# Nanobody design against ferrous iron transport protein A

The binder, a nanobody, covered a patch of strands and adjoining loops on ferrous iron transport protein A from an unclassified Hymenobacter. This surface mixed hydrophobic side chains with glycines and several glutamates. All structures here were modeled, so every effect on binding is a prediction rather than a measurement.

Target sequence: MRRPTQRLLAELEVGERGTLAAVKDTSAPFLQYLDKVGLPLGATLNVLGRIEFDNSLEVCIDDERTVLLSAEVGRNLFTTEV

Starting nanobody: QVQLVESGGGLVQPGGSLRLSCVASGFAIRYYQTNWFRQAPGKEREFVAGVLARTAITYYADSVKGRFTVSRDDAKNTVYLQMNSLKPEDTGVYYCKRPDRRLRADLWGQGTQVTVSS

Computed backbone of the complex, before any changes:
């Protein structure tokens, strides 16, 4: 069996899911932001939508909360296949 | 079986209005993003406007901002595109699209023709 491929959240297509596996930006402000929005490692991320011209992502976290994340945030979150 | 069906297109004078409908079958529209695209003869499809799934945030191409409005009626399983202050450059076939990679293909409607005469 192949190891799960890591992809950035920003690289997921609408309708894809991933598990948050790692964080690329480990600065304190970014980690504090992730804590505030409730994005812990191991969270299930379901991409519900993408705004075509700025690539903002509508993401459902653990099938409970839906947030809009910037493309920049999505480029800092590594996911694995669920 | 899932599908999207557009309607409401027609011939209208510049400055006029039309309301397009995108009716979903086989799935609940409120759980999916819906985008409107248009295609003039000899050109590629271009994004017009859309609405996100759960947050229901709407967004627009610069060329239609302030003139077009997207809305969604969950009870009728329908997304609307209200087009006001129409211009000849708005002429084209309008499509609604559900992006969803889980099925390995986006879902498109058949299109509805909008013609703004000049």
């Amino acid at each position: 069996m192949r190891r799960p491929t890591q992809r950035l959240l920003a690289e997921l297509e609408v309708g894809e899911r991933g598990t948050l596996a790692a964080v690329k930006d480990t600065s304190a402000p970014f980690l504090q932001y992730l804590d505030k929005v409730g994005l812990p490692l191991g969270a299930t991320l379901n991409v519900l939508g993408r705004i075509e011209f700025d690539n903002s992502l509508e993401v459902c976290i653990d099938d409970e909360r839906t947030v809009l994340l910037s493309a920049e945030v999505g480029r800092n979150l590594f996911t694995t296949e669920v | 079986q899932v599908q999207l069906v557009e309607s409401g297109g027609g011939l209208v004078q510049p400055g006029g209005s039309l309301r397009l409908s995108c009716v979903a079958s086989g799935f609940a529209i409120r759980y999916y993003q819906t985008n409107w695209f248009r295609q003039a003869p000899g050109k590629e499809r271009e994004f017009v406007a859309g609405v996100l799934a759960r947050t229901a945030i709407t967004y627009y191409a610069d060329s239609v901002k302030g003139r077009f409005t997207v809305s969604r009626d969950d009870a009728k399983n329908t997304v609307y595109l209200q087009m006001n202050s129409l211009k000849p450059e708005d002429t084209g076939v309008y499509y609604c699209k559900r992006p969803d990679r889980r099925l390995r293909a986006d879902l498109w409607g058949q299109g509805t023709q909008v013609t703004v005469s000049s």

Positions are numbered sequentially along each chain, without an antibody scheme. Every change was made in the binder, and each trial was compared with the best design up to that point, called the reference.

## Trial 1: position 101

Changing R to A at position 101, in CDR3, was computed to be favorable, and the variant became the reference. The arginine had rested against target E13 and E16 and made a backbone-to-backbone hydrogen bond with target V14. Alanine gave up only the E16 contact. The long, charged side chain seemed dispensable despite the nearby acids, though the contacts did not explain the gain.

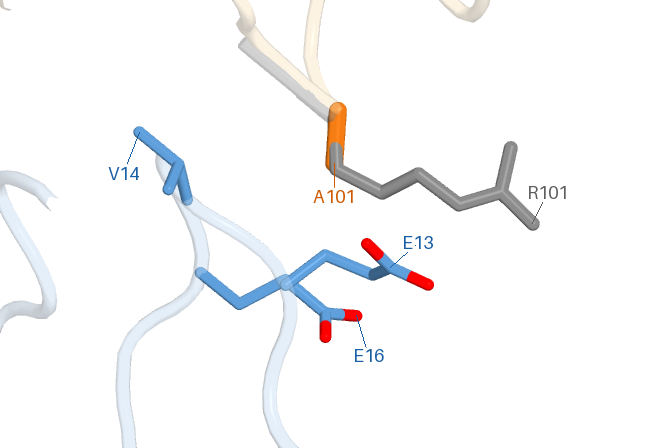
R to A at position 101 beside target E13, V14 and E16, with the old side chain in gray, the new one in orange and target residues in blue. Each close-up shows one of several predicted models, with close polar atoms joined by dashes; a bond that most other predictions lack is treated as absent in the text.

## Trial 2: positions 31, 56 and 101

Three changes, Y to D at position 31, A to R at position 56 and A to V at position 101, were together computed to be favorable and were carried forward. Valine kept the contacts with target E13 and V14 and restored packing against E16, plausibly through its extra bulk. Position 31 (CDR1) had no lasting contact before or after, and position 56 (CDR2) only grazed target E58 throughout. No single change could be credited.

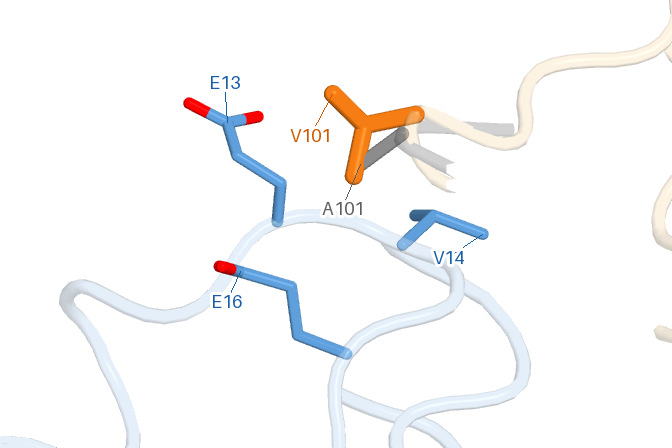
A to V at position 101, with target E13, V14 and E16.

## Trial 3: positions 54 and 100

Combining R to N at position 54 with D to E at position 100 was computed to be strongly unfavorable. The variant had no reliable docked arrangement. In the reference, R54 of CDR2 lay against target L48 and T66 and hydrogen-bonded through its backbone to E58, while D100 of CDR3 just brushed target V14 and G15. Asparagine may have been too short to replace that packing, but the two effects were not separated.

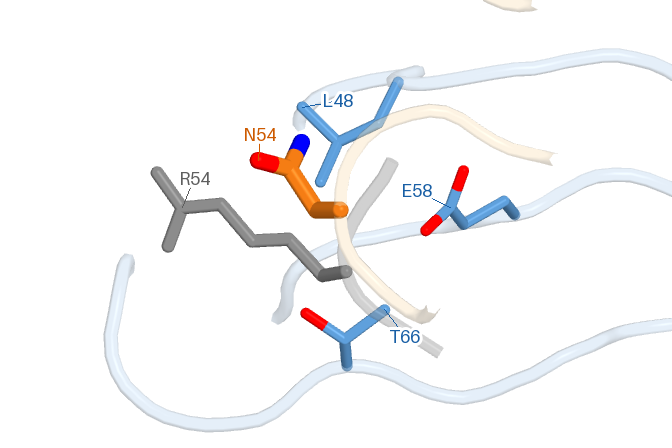
R to N at position 54, with target L48, E58 and T66.

## Trial 4: position 54

On its own, R to A at position 54 was computed to be highly unfavorable. Again, no dependable complex emerged. Alanine could in principle supply the same backbone hydrogen bond to target E58, so the loss pointed to the arginine side chain, perhaps its long hydrocarbon stem lying over target L48 and T66.

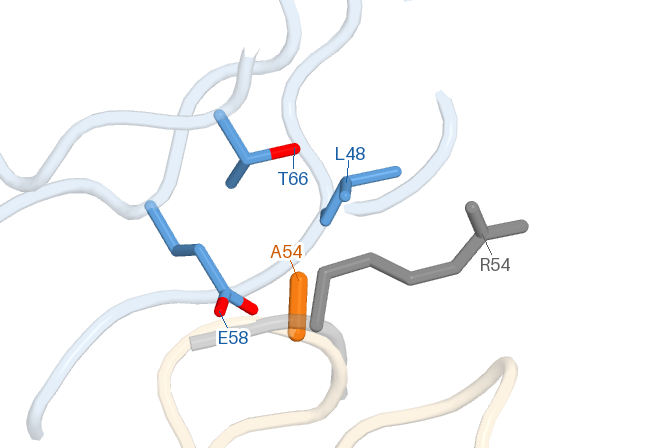
R to A at position 54, with target L48, E58 and T66.

## Trial 5: positions 54 and 100

R to K at position 54 with D to P at position 100 was computed to be roughly neutral, and the reference stayed. Lysine, also long and positive, reproduced arginine's contacts with target L48, T66 and E58. Proline only grazed target V14.

Elsewhere, binder T55 gained packing with target V67 and binder V101 with V14, while binder R102 formed a backbone hydrogen bond with V14. Binder Q33 and L52 lost contact with target G49, as did framework F47 with target E52.

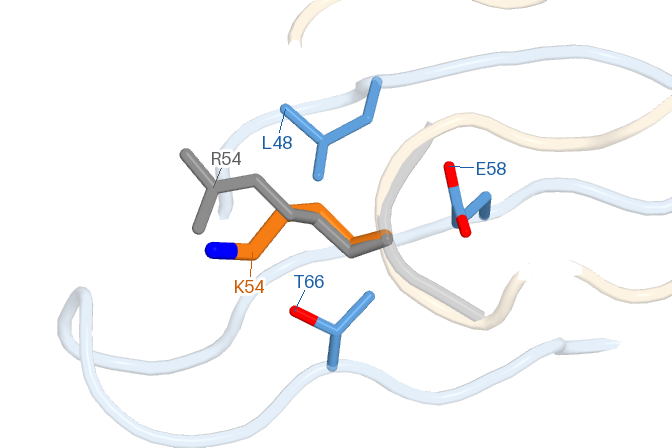
R to K at position 54, with target L48, E58 and T66.

## Trial 6: positions 57 and 100

The pairing of I to S at position 57 and D to S at position 100 was computed to be very unfavorable. Binder I57, in CDR2, had packed against target L68, which the small, polar serine hardly reached. S100 only skimmed target V14.

Binder V101 lost its contact with target E13 and its hydrogen bond to V14, while binder R102 picked up a V14 backbone bond and packing with E16. Binder F47 also left target E52. Losing the hydrophobic pairing with L68 was a plausible but unisolated cause.

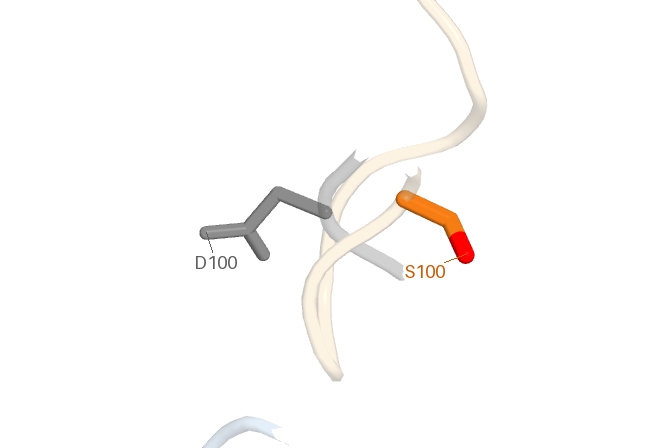
D to S at position 100, with the old binder laid onto the new pose and no target residue close enough to draw.

## Trial 7: positions 30 and 101

A strongly unfavorable effect was computed for R to S at position 30 together with V to R at position 101. Neither residue at position 30, in CDR1, held a stable target contact. Arginine at 101 kept valine's contact with target E13 but lost E16 and the V14 hydrogen bond, and binder R102 came away from target G15. This agreed with trial 1 in disfavoring R101, although position 30 could have contributed indirectly.

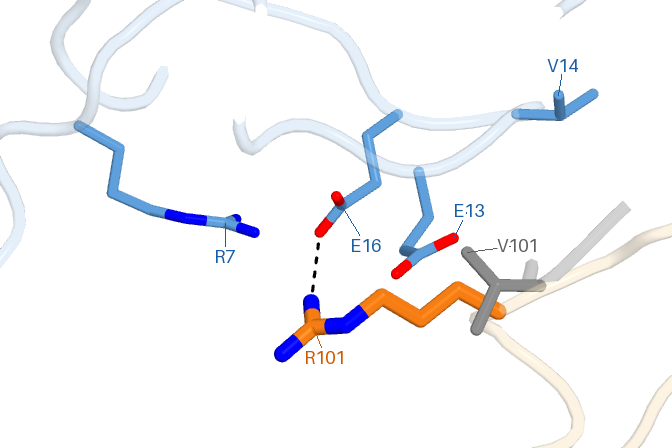
V to R at position 101, with target R7, E13, V14 and E16.

## Trial 8: position 52

The single change L to Y at position 52, in CDR2, was computed to be unfavorable by a wide margin. Leucine had nestled against target G49, I51 and E58, whereas the tyrosine variant could not be placed with confidence. A large, rigid ring probably did not fit so close to the target strands.

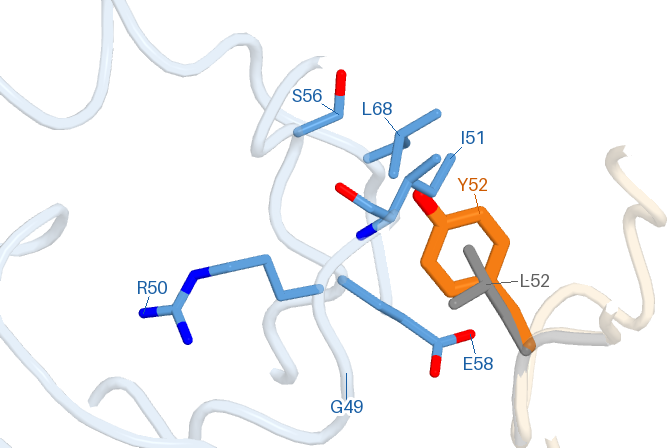
L to Y at position 52, laid onto the earlier pose with target G49, I51, E58 and their neighbors.

## Trial 9: positions 52, 57 and 102

Together, L to F at position 52, I to L at position 57 and R to Y at position 102 were computed to be highly unfavorable. No trustworthy pose remained. The replaced residues had contacted target G49, I51 and E58 (binder L52), L68 (binder I57) and G15 (binder R102). After trial 8, another ring at 52 was the natural suspect, but the other changes could not be cleared.

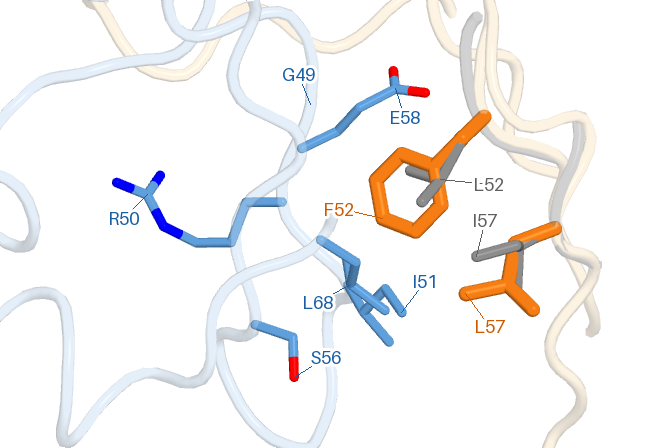
L to F at position 52 and I to L at position 57, laid onto the earlier pose with target G49, I51, E58 and L68.

## Trial 10: positions 33 and 100

Q to N at position 33 plus D to N at position 100 was computed to be very unfavorable. The placement of the binder became uncertain. Its Q33, in CDR1, had touched target G49 and hydrogen-bonded to the backbone of R50, a bond that asparagine, one carbon shorter, might not reach. Binder D100 had only light contact with target V14 and G15, but its replacement may also have mattered.

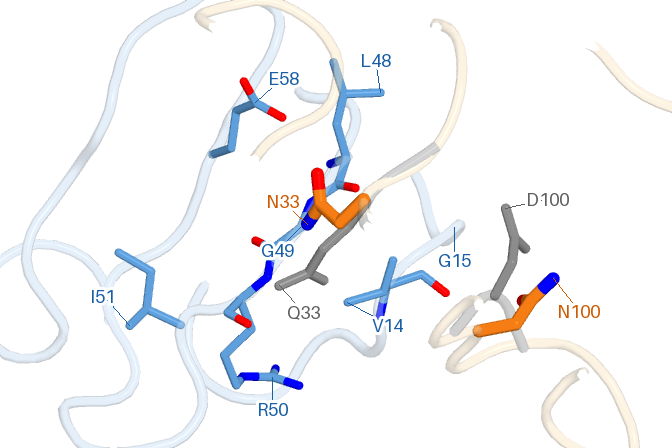
Q to N at position 33 and D to N at position 100, laid onto the earlier pose with target V14, G15, G49 and R50.

## Trial 11: positions 53 and 59

Two CDR2 changes, A to G at position 53 and Y to H at position 59, were computed to be strongly unfavorable. Glycine lost alanine's backbone hydrogen bond and scarcely met target E58. Histidine still lay against target I51 and F53, as tyrosine had. Glycine may have loosened the loop, or the smaller, more polar ring may have suited that hydrophobic pair less well.

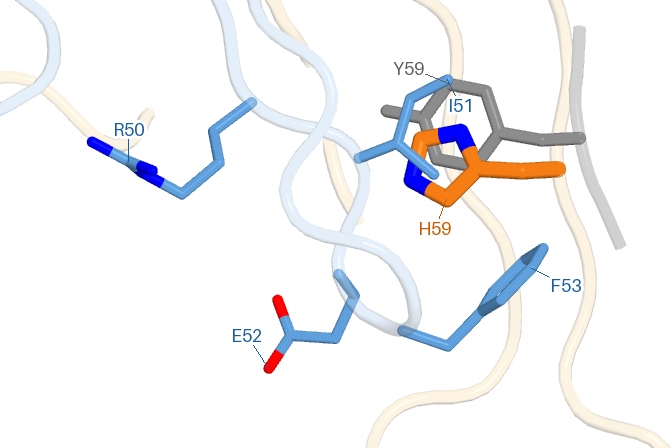
Y to H at position 59, with target R50, I51, E52 and F53.

## Trial 12: positions 33 and 99

For Q to E at position 33 with P to Y at position 99, the computed effect was highly unfavorable. The binder adopted a different pose. In place of glutamine's contacts with target G49 and R50, E33 formed a salt bridge with target R17 and a hydrogen bond to N46. Binder Y99, in CDR3, leaned on target R17 and V82, whereas proline had grazed V14. Glutamate cannot donate a hydrogen bond as glutamine does, which, like tyrosine's bulk, may have undermined the original pose.

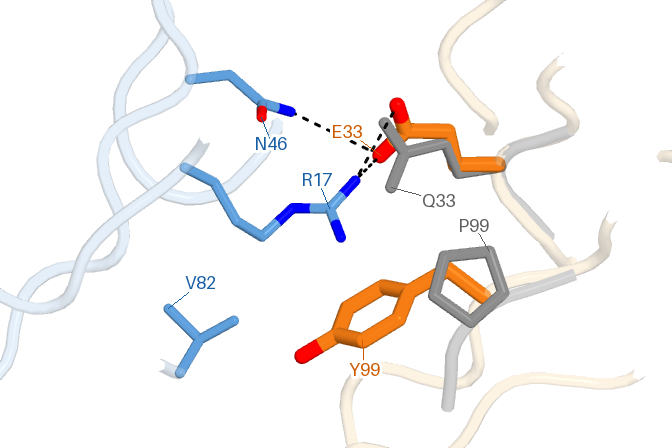
Q to E at position 33 and P to Y at position 99, with target R17, N46 and V82 and the old binder laid onto the new pose.

## Trial 13: positions 53 and 59

A to P at position 53 and Y to F at position 59 were jointly computed to make little difference, so neither was kept. Proline, which has no backbone NH, traded the hydrogen bond to target E58 for packing against L48 and E58. Phenylalanine retained target I51 and F53 and added E52, and binder R54 gained packing with target E58. The tyrosine hydroxyl therefore appeared nonessential, at least in this combination.

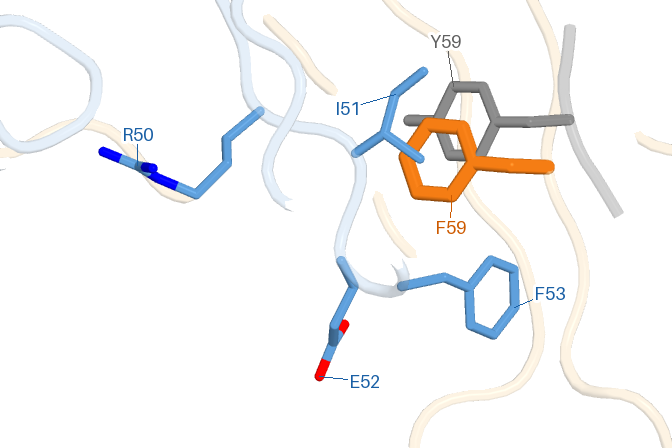
Y to F at position 59, with target R50, I51, E52 and F53.

## Trial 14: positions 35 and 52

N to S at position 35, made with L to D at position 52, was computed to be very unfavorable. The variant found no convincing pose. Binder N35, in CDR1, had only brushed target E52. The likelier culprit was aspartate, which would replace leucine's nonpolar packing on target G49 and I51 with a negative charge next to E58.

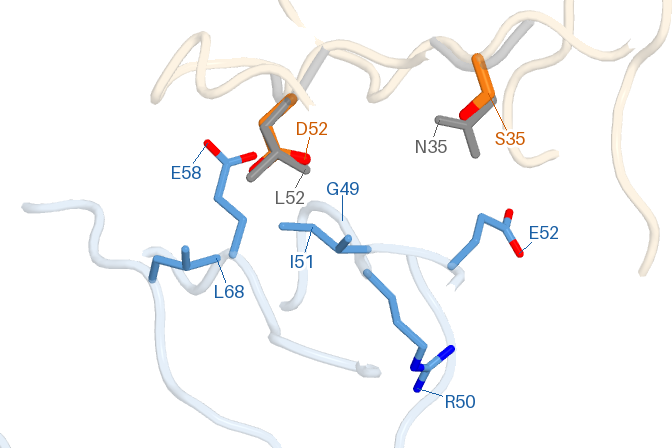
L to D at position 52 and N to S at position 35, laid onto the earlier pose with target G49, I51, E52 and E58.

## Trial 15: positions 52 and 53

L to G at position 52 alongside A to V at position 53 was computed to be strongly unfavorable. No well-defined complex resulted. Glycine left no side chain to cover target G49, I51 and E58, and branched valine may have crowded the spot where alanine's backbone had bonded to E58. Either could have been responsible.

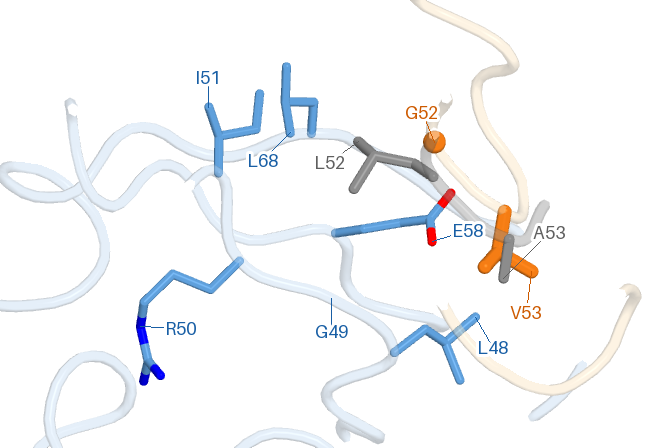
L to G at position 52 and A to V at position 53, laid onto the earlier pose with target L48, G49, I51 and E58.

## Trial 16: position 53

Made alone, A to N at position 53 was computed to be highly unfavorable. Asparagine kept the backbone hydrogen bond to target E58 and added packing against L48, so the contacts offered no clear explanation. Pressing a polar amide against that leucine may have been costly.

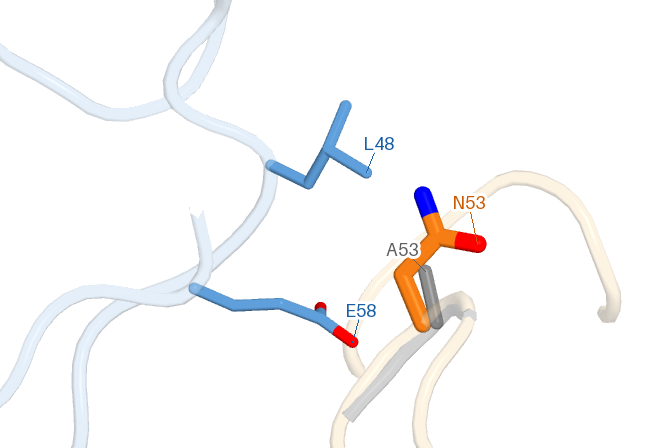
A to N at position 53, with target L48 and E58.

## Trial 17: positions 53 and 100

A to S at position 53 with D to P at position 100 was computed to be favorable, and this variant became the reference. Serine kept the backbone hydrogen bond to target E58 and added a second bond through its small hydroxyl group. Proline only grazed target V14, where aspartate had brushed V14 and G15.

As in trial 5, binder V101 gained packing with target V14 and binder R102 a backbone bond to it, while the contacts of binder Q33 and L52 with target G49, and of binder F47 with target E52, disappeared. These shared shifts suggested an effect of proline. Binder R102 also gained contact with target E16. Neither change was tested alone, so the gain belonged to the pair.

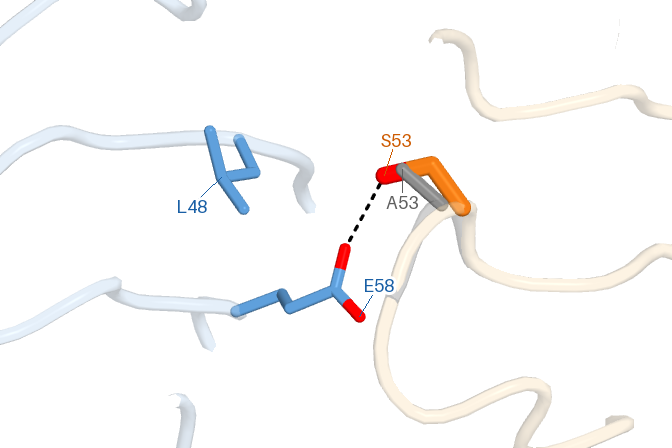
A to S at position 53, with target L48 and E58.

## The final design

The trial 17 variant was the best overall, carrying D31, S53, R56, P100 and V101. Its computed binding was far more favorable than that of the starting nanobody, although its modeled interface was only moderately certain.

Final nanobody: QVQLVESGGGLVQPGGSLRLSCVASGFAIRDYQTNWFRQAPGKEREFVAGVLSRTRITYYADSVKGRFTVSRDDAKNTVYLQMNSLKPEDTGVYYCKRPPVRLRADLWGQGTQVTVSS

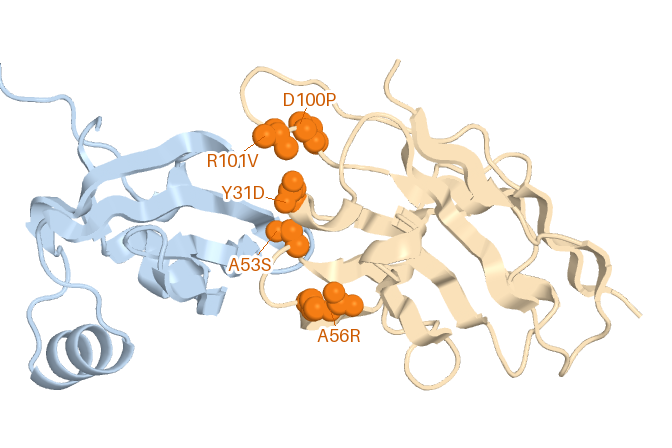
The whole final complex, with the target in pale blue, the binder in pale orange and side chains that differ from the start as orange spheres.

## What the predictions favored for this target

CDR2 carried most of the interface, with binder S53, R54 and T55 all hydrogen-bonding to target E58. The predictions favored leucine at binder position 52 against target I51, a compact residue such as serine at 53, and a long, positive arginine or lysine at 54 over target L48 and T66. On evidence from combined changes, they also favored isoleucine at 57 against target L68, tyrosine or phenylalanine at 59 against target I51 and F53, and glutamine at 33 to reach the target R50 backbone.

In CDR3, the preferred arrangement had P100 and a small nonpolar residue at 101 beside target V14. Binder R102 bonded to the V14 backbone and formed a salt bridge with target E16.

The clearest changes to avoid were tyrosine at binder position 52, asparagine at 53 and alanine at 54, each computed to be strongly unfavorable alone. Arginine at 101 was also disfavored. Phenylalanine, aspartate or glycine at 52, and asparagine or glutamate at 33, were suspect but appeared only alongside other changes.